Student: The target is thioredoxin from Chaetomium, and the sequence may be just one domain of it: MTVHEIHSVVEFRDIISQNPMVAIDASAVWCGPCKFISPLFEKYIPLHGSVLELSFKDRVYFAKFDVDGVSDLAQELGIRAMPTFTFFRDGQKMSEFAGADPKRLAESLAELSQ
The starting design is a minibinder of 76 residues: SRKERIQEAIERFFINILEEMGEDAKELLKKGKVEEGRELLELIETFGKQTGKDSEKVKRKAEEVIKEVKKKLNLN

Co-folded model of the target and the binder:
């Protein structure tokens, strides 16, 4: 399974409108902490993650974008630090946080999946 | 309480992730992909350190997985 890479604001808007639960990793190639959290966000969490017996697989749409490659999206989302994780439910932003913090990531996904 | 249920669920979430990373690392080493296995072990160590700060259960699972992967690494 691969996390979807977003290449435009139009693509972002389509994703959040078409998927009830979306988690987005805003990162940069030069970001050291992103290297730590990316394998978790891109592979282990989507495939094996669950909270309160609710699997994220096929329920949460996981996506990412390069803040330097899609700078207009980074500006629209107000990204000021990398990585930033942003969570959308039914097209609306529920929460966000900055930093490679697995606990906050798990907590945010639990909240999103309720 | 609901807060306690959520904390326990997050602990199980971390434990499951640790187990899956450990199995992947051992599989890489079984196939002779030593550098890939070593890199995943480093991820396991970093993840286990961060997630085990506030949970003895997660800390013990991380130590168990790390020990298992290191044992496999030494047989290569």
């Amino acid at each position: 399974m691969t996390v979807h890479e977003i290449h435009s604001v139009v693509e972002f808007r389509d994703i959040i409108s078409q998927n009830p639960m979306v988690a987005i990793d805003a990162s940069a190639v030069w970001c050291g902490p992103c290297k730590f959290i990316s394998p978790l966000f891109e592979k282990y969490i989507p495939l094996h993650g669950s909270v309160l017996e609710l699997s994220f697989k096929d329920r949460v749409y996981f996506a990412k974008f390069d803040v330097d490659g899609v700078s207009d999206l980074a500006q629209e989302l107000g990204i000021r630090a990398m990585p930033t994780f942003t969570f959308f439910r039914d097209g609306q932003k529920m929460s966000e946080f900055a930093g490679a913090d697995p606990k906050r990531l798990a907590e945010s996904l639990a909240e999103l999946s309720q | 309480s609901r807060k306690e249920r959520i904390q326990e669920a997050i602990e199980r979430f971390f434990i499951n992730i640790l187990e899956e990373m450990g199995e992947d690392a051992k599989e890489l080493l079984k196939k002779g992909k030593v550098e890939e296995g070593r890199e995943l072990l480093e991820l396991i160590e970093t993840f286990g350190k961060q997630t085990g700060k506030d949970s003895e259960k997660v800390k013990r699972k991380a130590e168990e997985v790390i020990k298992e992967v290191k044992k496999k690494l030494n047989l290569n």
Nothing here is measured: the structures are computed, and each mutation's effect is inferred from how a structure prediction model scores the interface.

Student: Trial 1 is I17->Y. I17 sits in the binder's first helix and packs on the target's Y44. Is it true, as my colleague thinks, that this variant binds the target more poorly than the starting design? I would value your opinion.

Tutor: Yes, your colleague is right, and the predicted loss is large. Y17 does reach more of the target: it packs on P39, L40 and Y44, and its side chain hydrogen-bonds to the backbone of L40. But the binder's own D24 and L40 lose their packing on the target's Y44, and its L43 loses P39. Perhaps the bulkier tyrosine crowds out its neighbours. The starting design remains the best so far.

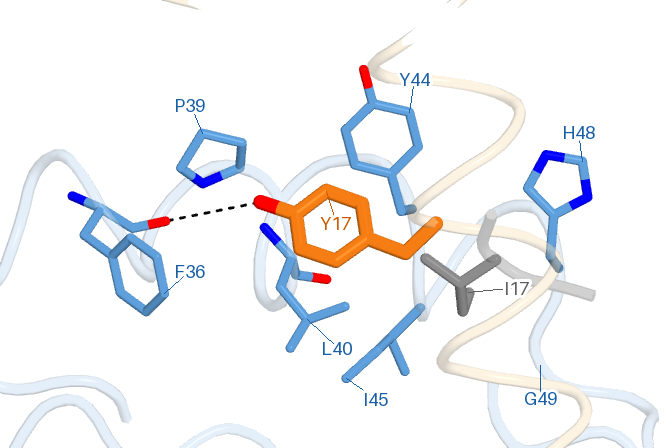
I17->Y, with the old side chain in gray, the new one in orange and the target's F36, P39, L40, Y44, I45, H48 and G49 in blue. The close-ups each come from a single predicted structure, whose polar contacts are dashed; a bond that most other predictions lack is treated as absent in the text.

Student: Trial 2 goes back to I17 and its packing on the target's Y44, this time with I17->V. Does that leave binding unchanged?

Tutor: No, binding is predicted to go down, though less drastically than with tyrosine. V17 only grazes the target's L40 and Y44, and at the far end of the helix the binder's R2 loses its hydrogen bond to the target's Q114. Valine is smaller than isoleucine, so it probably fills the space less well. The starting design stays in place.

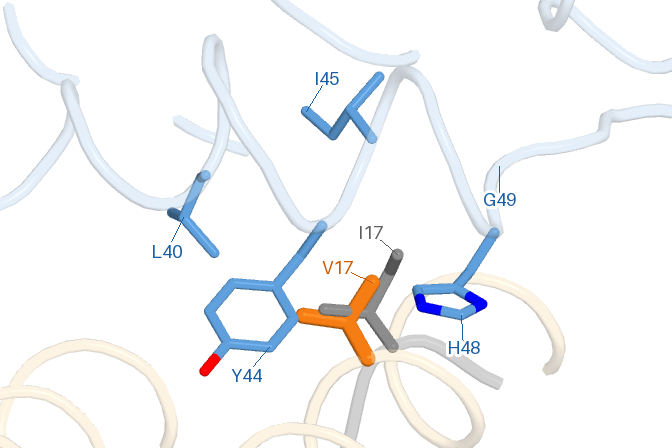
I17->V beside the target's L40, Y44, I45, H48 and G49.

Student: Trial 3 is M21->S + F47->Y. M21, in the first helix, packs on the target's L40 and Y44. F47, in the second helix, packs on the target's F36, L40 and P102. Can you tell me whether the pair improves or worsens binding to the target?

Tutor: It worsens it, by the prediction. S21 keeps Y44 but loses L40, while Y47 keeps F36 and L40 but loses P102. The binder's F13 also gives up V51, and its E20 gives up Y44. Serine is much smaller and more polar than methionine, and tyrosine adds a polar group to the ring, so either change could contribute; the trial can't separate them. The best design so far doesn't change.

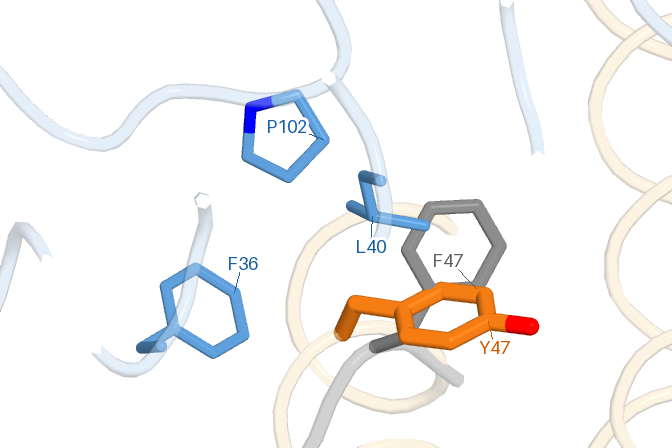
F47->Y beside the target's F36, L40 and P102.

Student: Trial 4 is F14->E + D24->T, both in the first helix. F14 packs on the target's P102, K103 and A106. D24 forms a salt bridge with the target's K43, and also hydrogen-bonds to and packs on Y44. So if I introduce both, does binding go down?

Tutor: Yes, it drops a long way in the prediction. The model no longer places the binder with any confidence, so there are no new contacts worth reading. The pair removes an aromatic side chain from one patch and a negative charge from beside a lysine in another. Losing both probably hurts, but how the damage divides is unknown. The starting design is still the one to beat.

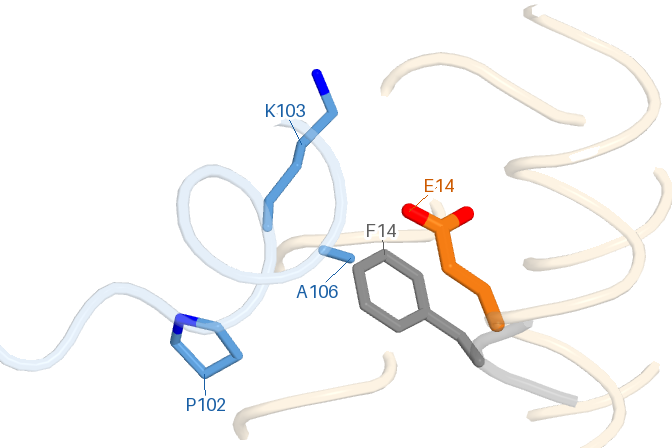
F14->E beside the target's P102, K103 and A106.

Student: Trial 5 is R2->S + T51->L. R2, near the start of the first helix, hydrogen-bonds to the target's Q114, and T51, in the second helix, packs on P102. Any binding benefit?

Tutor: No benefit, no harm, as far as the prediction goes. S2 has no lasting contact with the target, and L51 moves its packing from P102 to K103. One contact goes and another is swapped, with little net effect. The pair isn't carried forward.

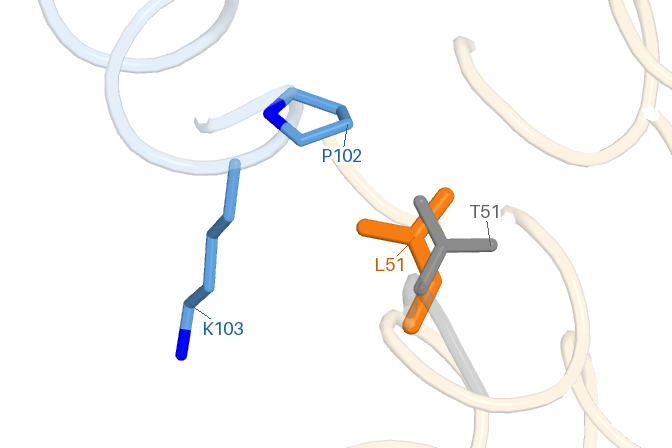
T51->L beside the target's P102 and K103.

Student: Trial 6 is R2->E by itself, at the residue that hydrogen-bonds to the target's Q114. True or false: it strengthens binding to the target.

Tutor: False; predicted binding is essentially unchanged. E2 makes no steady contact, so the hydrogen bond to Q114 is gone and the charge is reversed, yet the design scarcely responds. That suggests the bond adds little to the predicted binding. The starting design is kept.

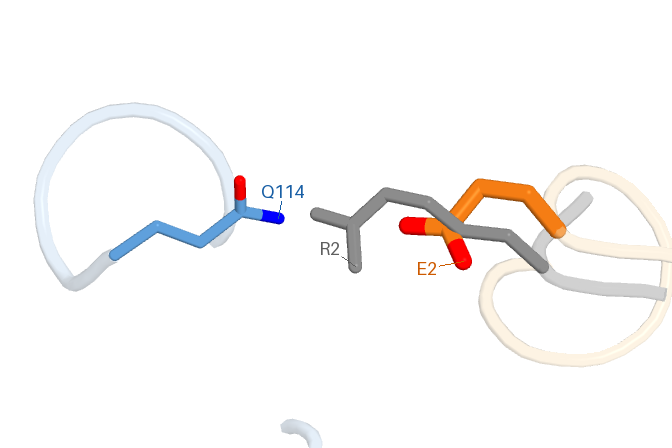
R2->E beside the target's Q114.

Student: Trial 7 is R2->L + D24->L. R2 again starts with its hydrogen bond to the target's Q114, and D24 with its salt bridge to K43 and its contacts with Y44. Is my colleague right that this variant binds more poorly than the best design so far? I'd like your view.

Tutor: Yes, your colleague is right: predicted binding is far weaker, and the binder has no trustworthy placement on the target. Leucine can't pair with the charge on K43. Since R2->E alone changes little, suspicion falls on D24->L, but R2->L is never tried alone, so that stays an inference. The mutations are dropped.

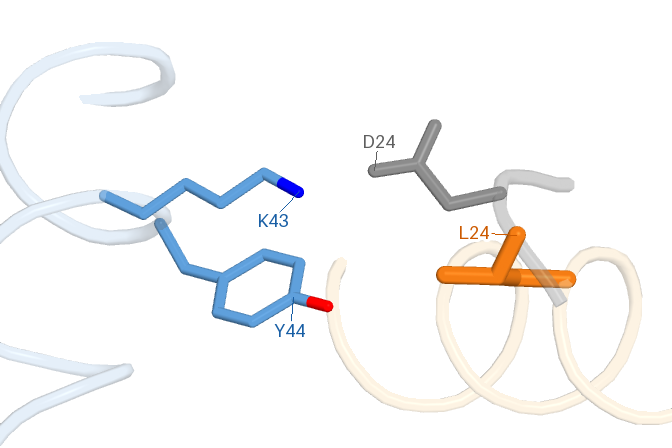
D24->L beside the target's K43 and Y44.

Student: Trial 8 is A9->Y, in the first helix, where the small A9 packs on the target's L52. Does it leave binding unchanged?

Tutor: Yes, it's predicted to be about the same. Y9 makes only marginal contact with the target's V51, L52 and L54, while the binder's F13 picks up packing on H48. So a much larger side chain seems to be tolerated here, without putting its size to much use. The starting design stays the best so far.

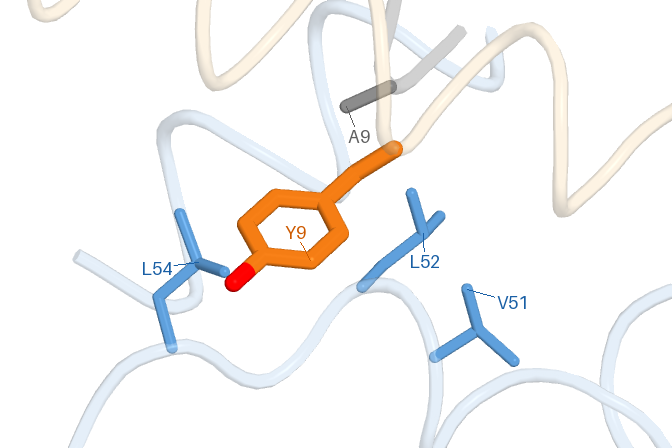
A9->Y beside the target's V51, L52 and L54.

Student: Trial 9 is N16->G + F47->Q. N16, in the first helix, has no steady contact with the target; F47, in the second, packs on F36, L40 and P102. Does the pair improve or worsen binding?

Tutor: It worsens it, in the model's estimate. Q47 still packs on the target's L40, and its side chain hydrogen-bonds to the backbone of F36, but the packing on F36 and P102 is gone. The binder's L40 also loses the target's Y44. Swapping an aromatic ring for a polar chain on a greasy patch is a likely cost, though glycine can also loosen a helix, so the blame is shared. Neither mutation is kept.

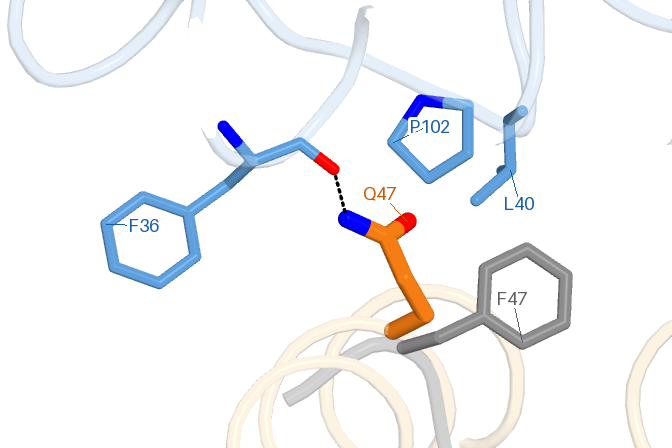
F47->Q beside the target's F36, L40 and P102.

Student: Trial 10 returns to A9, which packs on the target's L52, with A9->H. So if I introduce it, does binding go down?

Tutor: Yes, a drop is predicted. H9 packs on the target's L52 and E53, and its side chain hydrogen-bonds to the backbone of L52, so locally it gains. Elsewhere the binder's L40 loses its packing on Y44. Bulk alone is a poor explanation, because the larger tyrosine is neutral here, and the contacts don't settle the matter. The starting design holds its place.

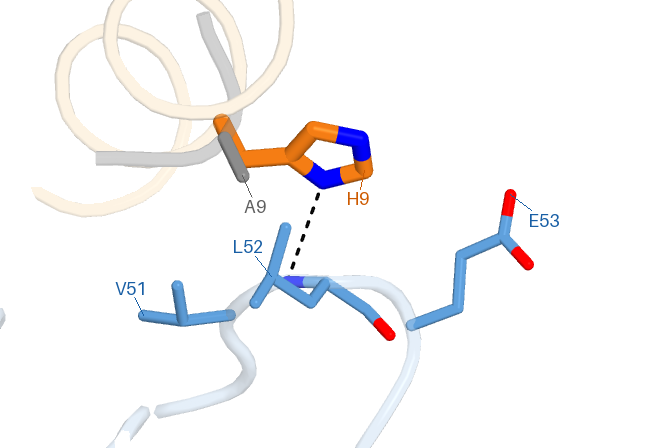
A9->H beside the target's V51, L52 and E53.

Student: Trial 11 is R5->T + D24->P, both in the first helix. R5 only brushes the target's L52; D24 has the salt bridge with K43 and the contacts with Y44. Any binding benefit?

Tutor: None. It's a predicted liability. Neither T5 nor P24 keeps a steady contact with the target, and the binder's R2 and E20 lose Q114 and Y44 respectively. Proline carries no charge to pair with K43 and tends to disrupt helices, so it is the likelier culprit, though the trial doesn't isolate it. The best design so far is unchanged.

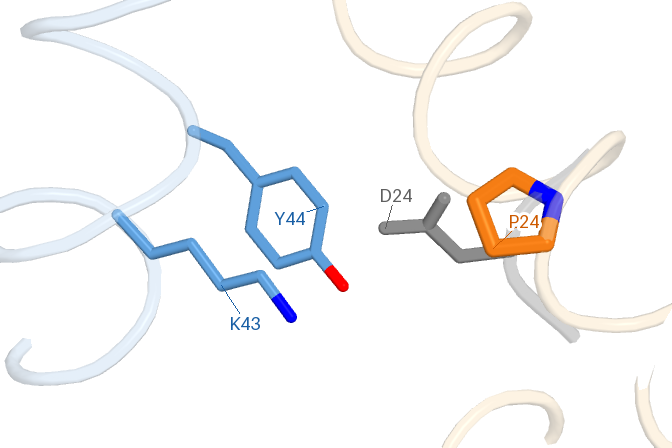
D24->P beside the target's K43 and Y44.

Student: Trial 12 is F13->Y + L40->P. F13, in the first helix, packs on the target's I45, G49, S50, V51, F56 and A106. The binder's L40, in the second helix, packs on Y44. True or false: the pair strengthens binding.

Tutor: False; binding is predicted to get weaker. Y13 keeps much of its packing, adds H48, and its side chain hydrogen-bonds to the backbone of I45. P40 has no steady contact, and the binder's L43 loses P39, although N16 gains H48. A proline within a helix is a plausible cause, but F13->Y can't be cleared. The starting design carries on.

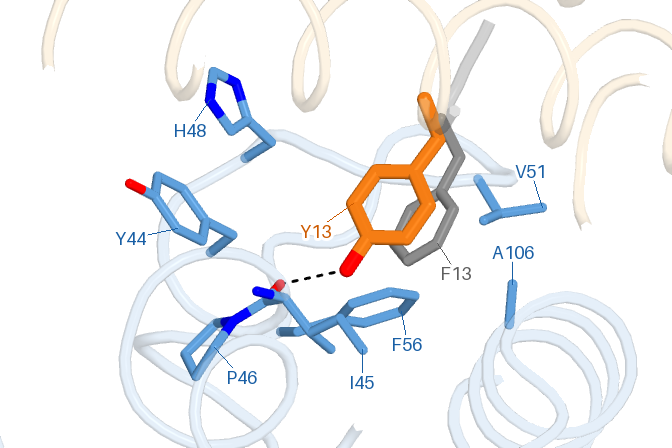
F13->Y beside the target's Y44, I45, P46, H48, V51, F56 and A106.

Student: Trial 13 is L43->I + T46->Q, both in the second helix. L43 packs on the target's F36 and P39, and T46 on F36. My colleague thinks this variant binds more poorly than the best design so far. Is that true, in your opinion?

Tutor: No, it's predicted to bind more strongly, and it becomes the new best design so far. I43 and Q46 touch the same target residues as before. The changes lie elsewhere: the binder's R5 forms a salt bridge with E53, and F13 and N16 pack on H48, while I10 loses A106, F13 loses G49 and L40 loses Y44. With gains and losses mixed, the contacts don't clearly explain the improvement, and the two mutations share it.

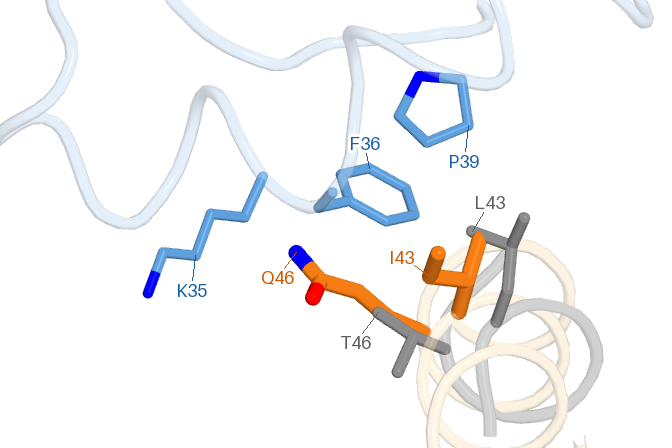
L43->I + T46->Q beside the target's K35, F36 and P39.

Student: Trial 14 builds on that design with F14->A + F47->M. F14 packs on the target's P102, K103 and A106; F47 packs on F36, L40 and P102. Does this leave binding unchanged?

Tutor: Yes, roughly unchanged in the prediction. A14 has no steady contact, while M47 keeps all three of F47's. Around them, I10 regains A106 and F13 regains G49, but R5 loses its salt bridge with E53 and F13 its packing on H48; N16 exchanges packing on H48 for a hydrogen bond to that residue's backbone. Methionine is also large and nonpolar, which may be why it can stand in at 47. The trial 13 design stays the best.

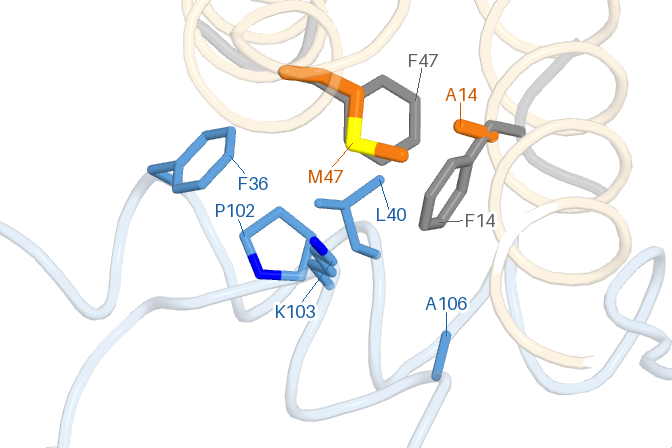
F47->M + F14->A beside the target's F36, L40, P102, K103 and A106.

Student: Trial 15 is I6->T + E20->S, in the first helix. I6 merely skims the target's E53 and Q114; E20 packs on Y44 and hydrogen-bonds to H48. Does the pair improve or worsen binding?

Tutor: It improves it, by the prediction, and both mutations are carried forward in a new best design so far. T6 has no steady contact. S20 keeps the hydrogen bond to H48 and packs on both Y44 and H48. A small polar side chain may simply sit closer here than a charged one, but the trial alone can't say which mutation matters.

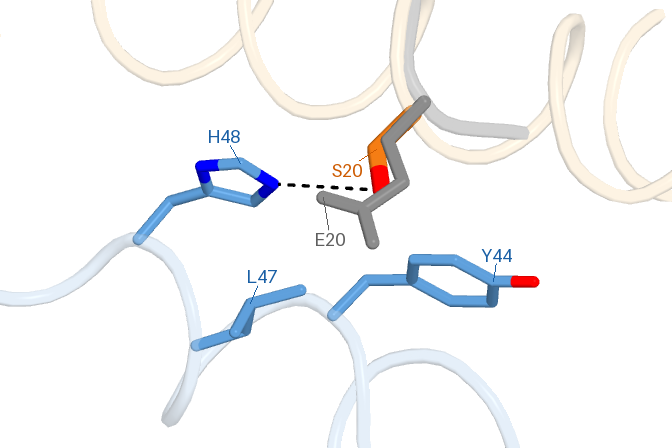
E20->S beside the target's Y44, L47 and H48.

Student: Trial 16 is F13->L. In the current best, F13 packs on the target's I45, H48, V51, L52 and A106. So if I introduce it, does binding go down?

Tutor: No, it's predicted to go up, and L13 joins the best design so far. That is surprising from the contacts: L13 packs only on H48 and L54, and the binder's I43 loses P39. One gain is a hydrogen bond from the binder's Q7 to E107. Leucine is smaller and still nonpolar, so it may fit more easily, but the contact list doesn't demonstrate that.

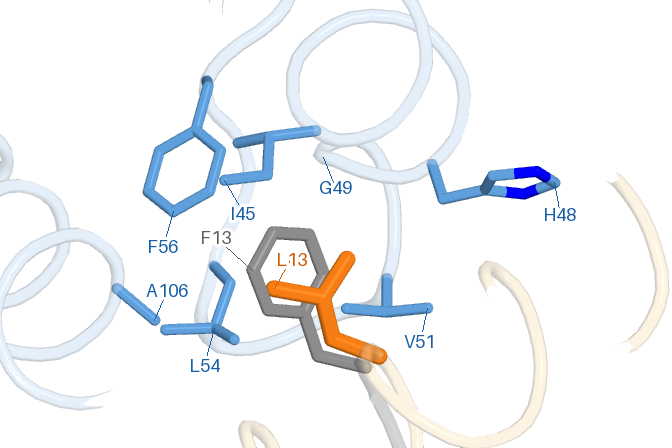
F13->L beside the target's I45, H48, G49, V51, L54, F56 and A106.

Student: Trial 17 is T6->I, which restores the starting residue. T6 just grazes the target's A110 and Q114. Any binding benefit?

Tutor: No benefit, no harm is predicted. I6 is just as marginal, grazing E53 and A110. With so little contact either way, position 6 probably matters little, which hints that E20->S did most of the work in trial 15. T6 stays in the best design so far.

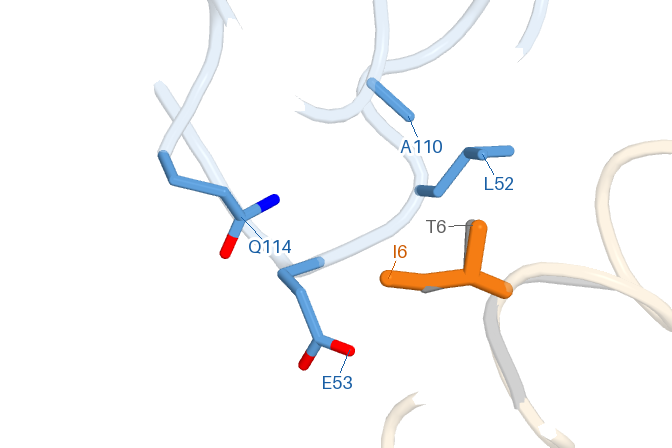
T6->I beside the target's L52, E53, A110 and Q114.

Student: Trial 18 is R2->M + N16->D, in the first helix. R2 now has only slight contact with the target's Q114, and N16 packs on H48. True or false: the pair strengthens binding.

Tutor: False; binding is essentially unchanged in the prediction. M2 still lightly touches Q114, and D16 still packs on H48. Asparagine and aspartate are close in size, which fits the unchanged contact. The trial 16 design remains the best.

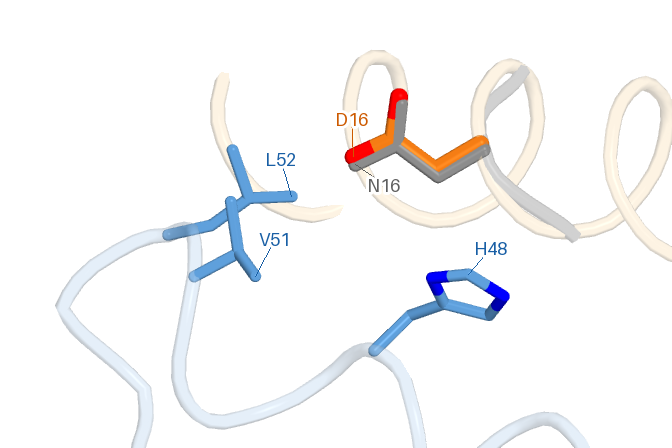
N16->D beside the target's H48, V51 and L52.

Student: Trial 19 is F14->M + Q50->L. F14, in the first helix, packs on the target's P102, K103 and A106; Q50, in the second, packs on F36 and P102. Does this variant bind more poorly than the best design so far, as my colleague believes? What is your opinion?

Tutor: No, predicted binding is comparable. M14 touches the same three residues only lightly, and L50 keeps its packing on F36 and P102. Any cost of the looser contact at 14 is either small or offset, and the pair can't tell us which. Neither mutation is adopted.

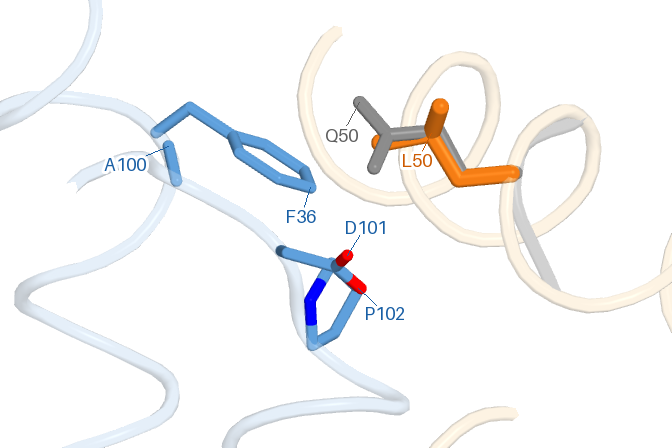
Q50->L beside the target's F36, A100, D101 and P102.

Student: Which design stands at the end, and what separates it from the start?

Tutor: The trial 16 design is the overall best, and it's predicted to bind far better than the start. It carries I6->T, F13->L, E20->S, L43->I and T46->Q.
Final design: SRKERTQEAIERLFINILESMGEDAKELLKKGKVEEGRELLEIIEQFGKQTGKDSEKVKRKAEEVIKEVKKKLNLN

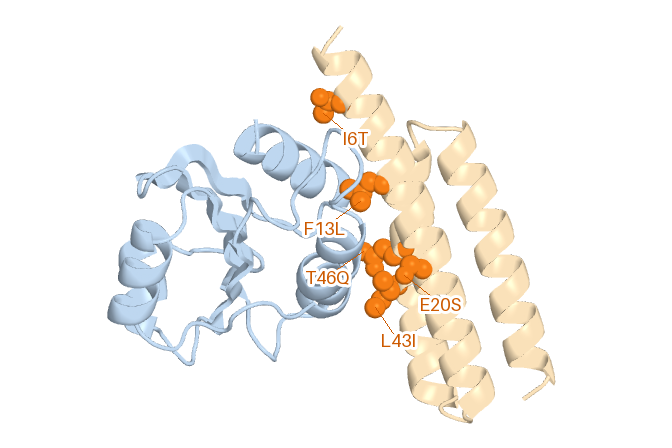
The whole final complex, with the target in pale blue, the binder in pale orange and the side chains that differ from the start as orange spheres.

Student: So what does this target want from a binder?

Tutor: The predictions favor two helices that share a mostly nonpolar surface. In the first helix, position 17 favors isoleucine against the target's Y44 and I45; both larger tyrosine and smaller valine lose. Position 13 favors leucine near H48 and L54, and position 20 a small polar serine near Y44 and H48, though E20->S is tested only alongside I6->T.

D24 is best left alone. It pairs its negative charge with K43, and threonine, leucine and proline there all appear in losing variants, each with a second mutation. M21 packs on L40 and Y44, and its only replacement, serine, is in a losing pair.

In the second helix, position 47 favors a large nonpolar side chain against F36, L40 and P102. Phenylalanine serves, methionine appears tolerated, and tyrosine and glutamine both occur in losing pairs. Isoleucine at 43 and glutamine at 46 are favored as a pair, both against F36.

Other places are more forgiving. Position 2 tolerates several side chains, and position 6 accepts threonine or isoleucine. Position 14 seems to tolerate alanine or methionine, but glutamate there is part of a failing pair. Position 9 accepts alanine or tyrosine, but not histidine.

What to avoid, then, is giving up the charge at 24, changing the size at 17, or putting a polar side chain at 47. Proline inside either helix is also a poor bet, since both pairs containing one lose. And a longer contact list is no guarantee: I17->Y gains contacts and is predicted to fall far, while F13->L loses several and is predicted to improve.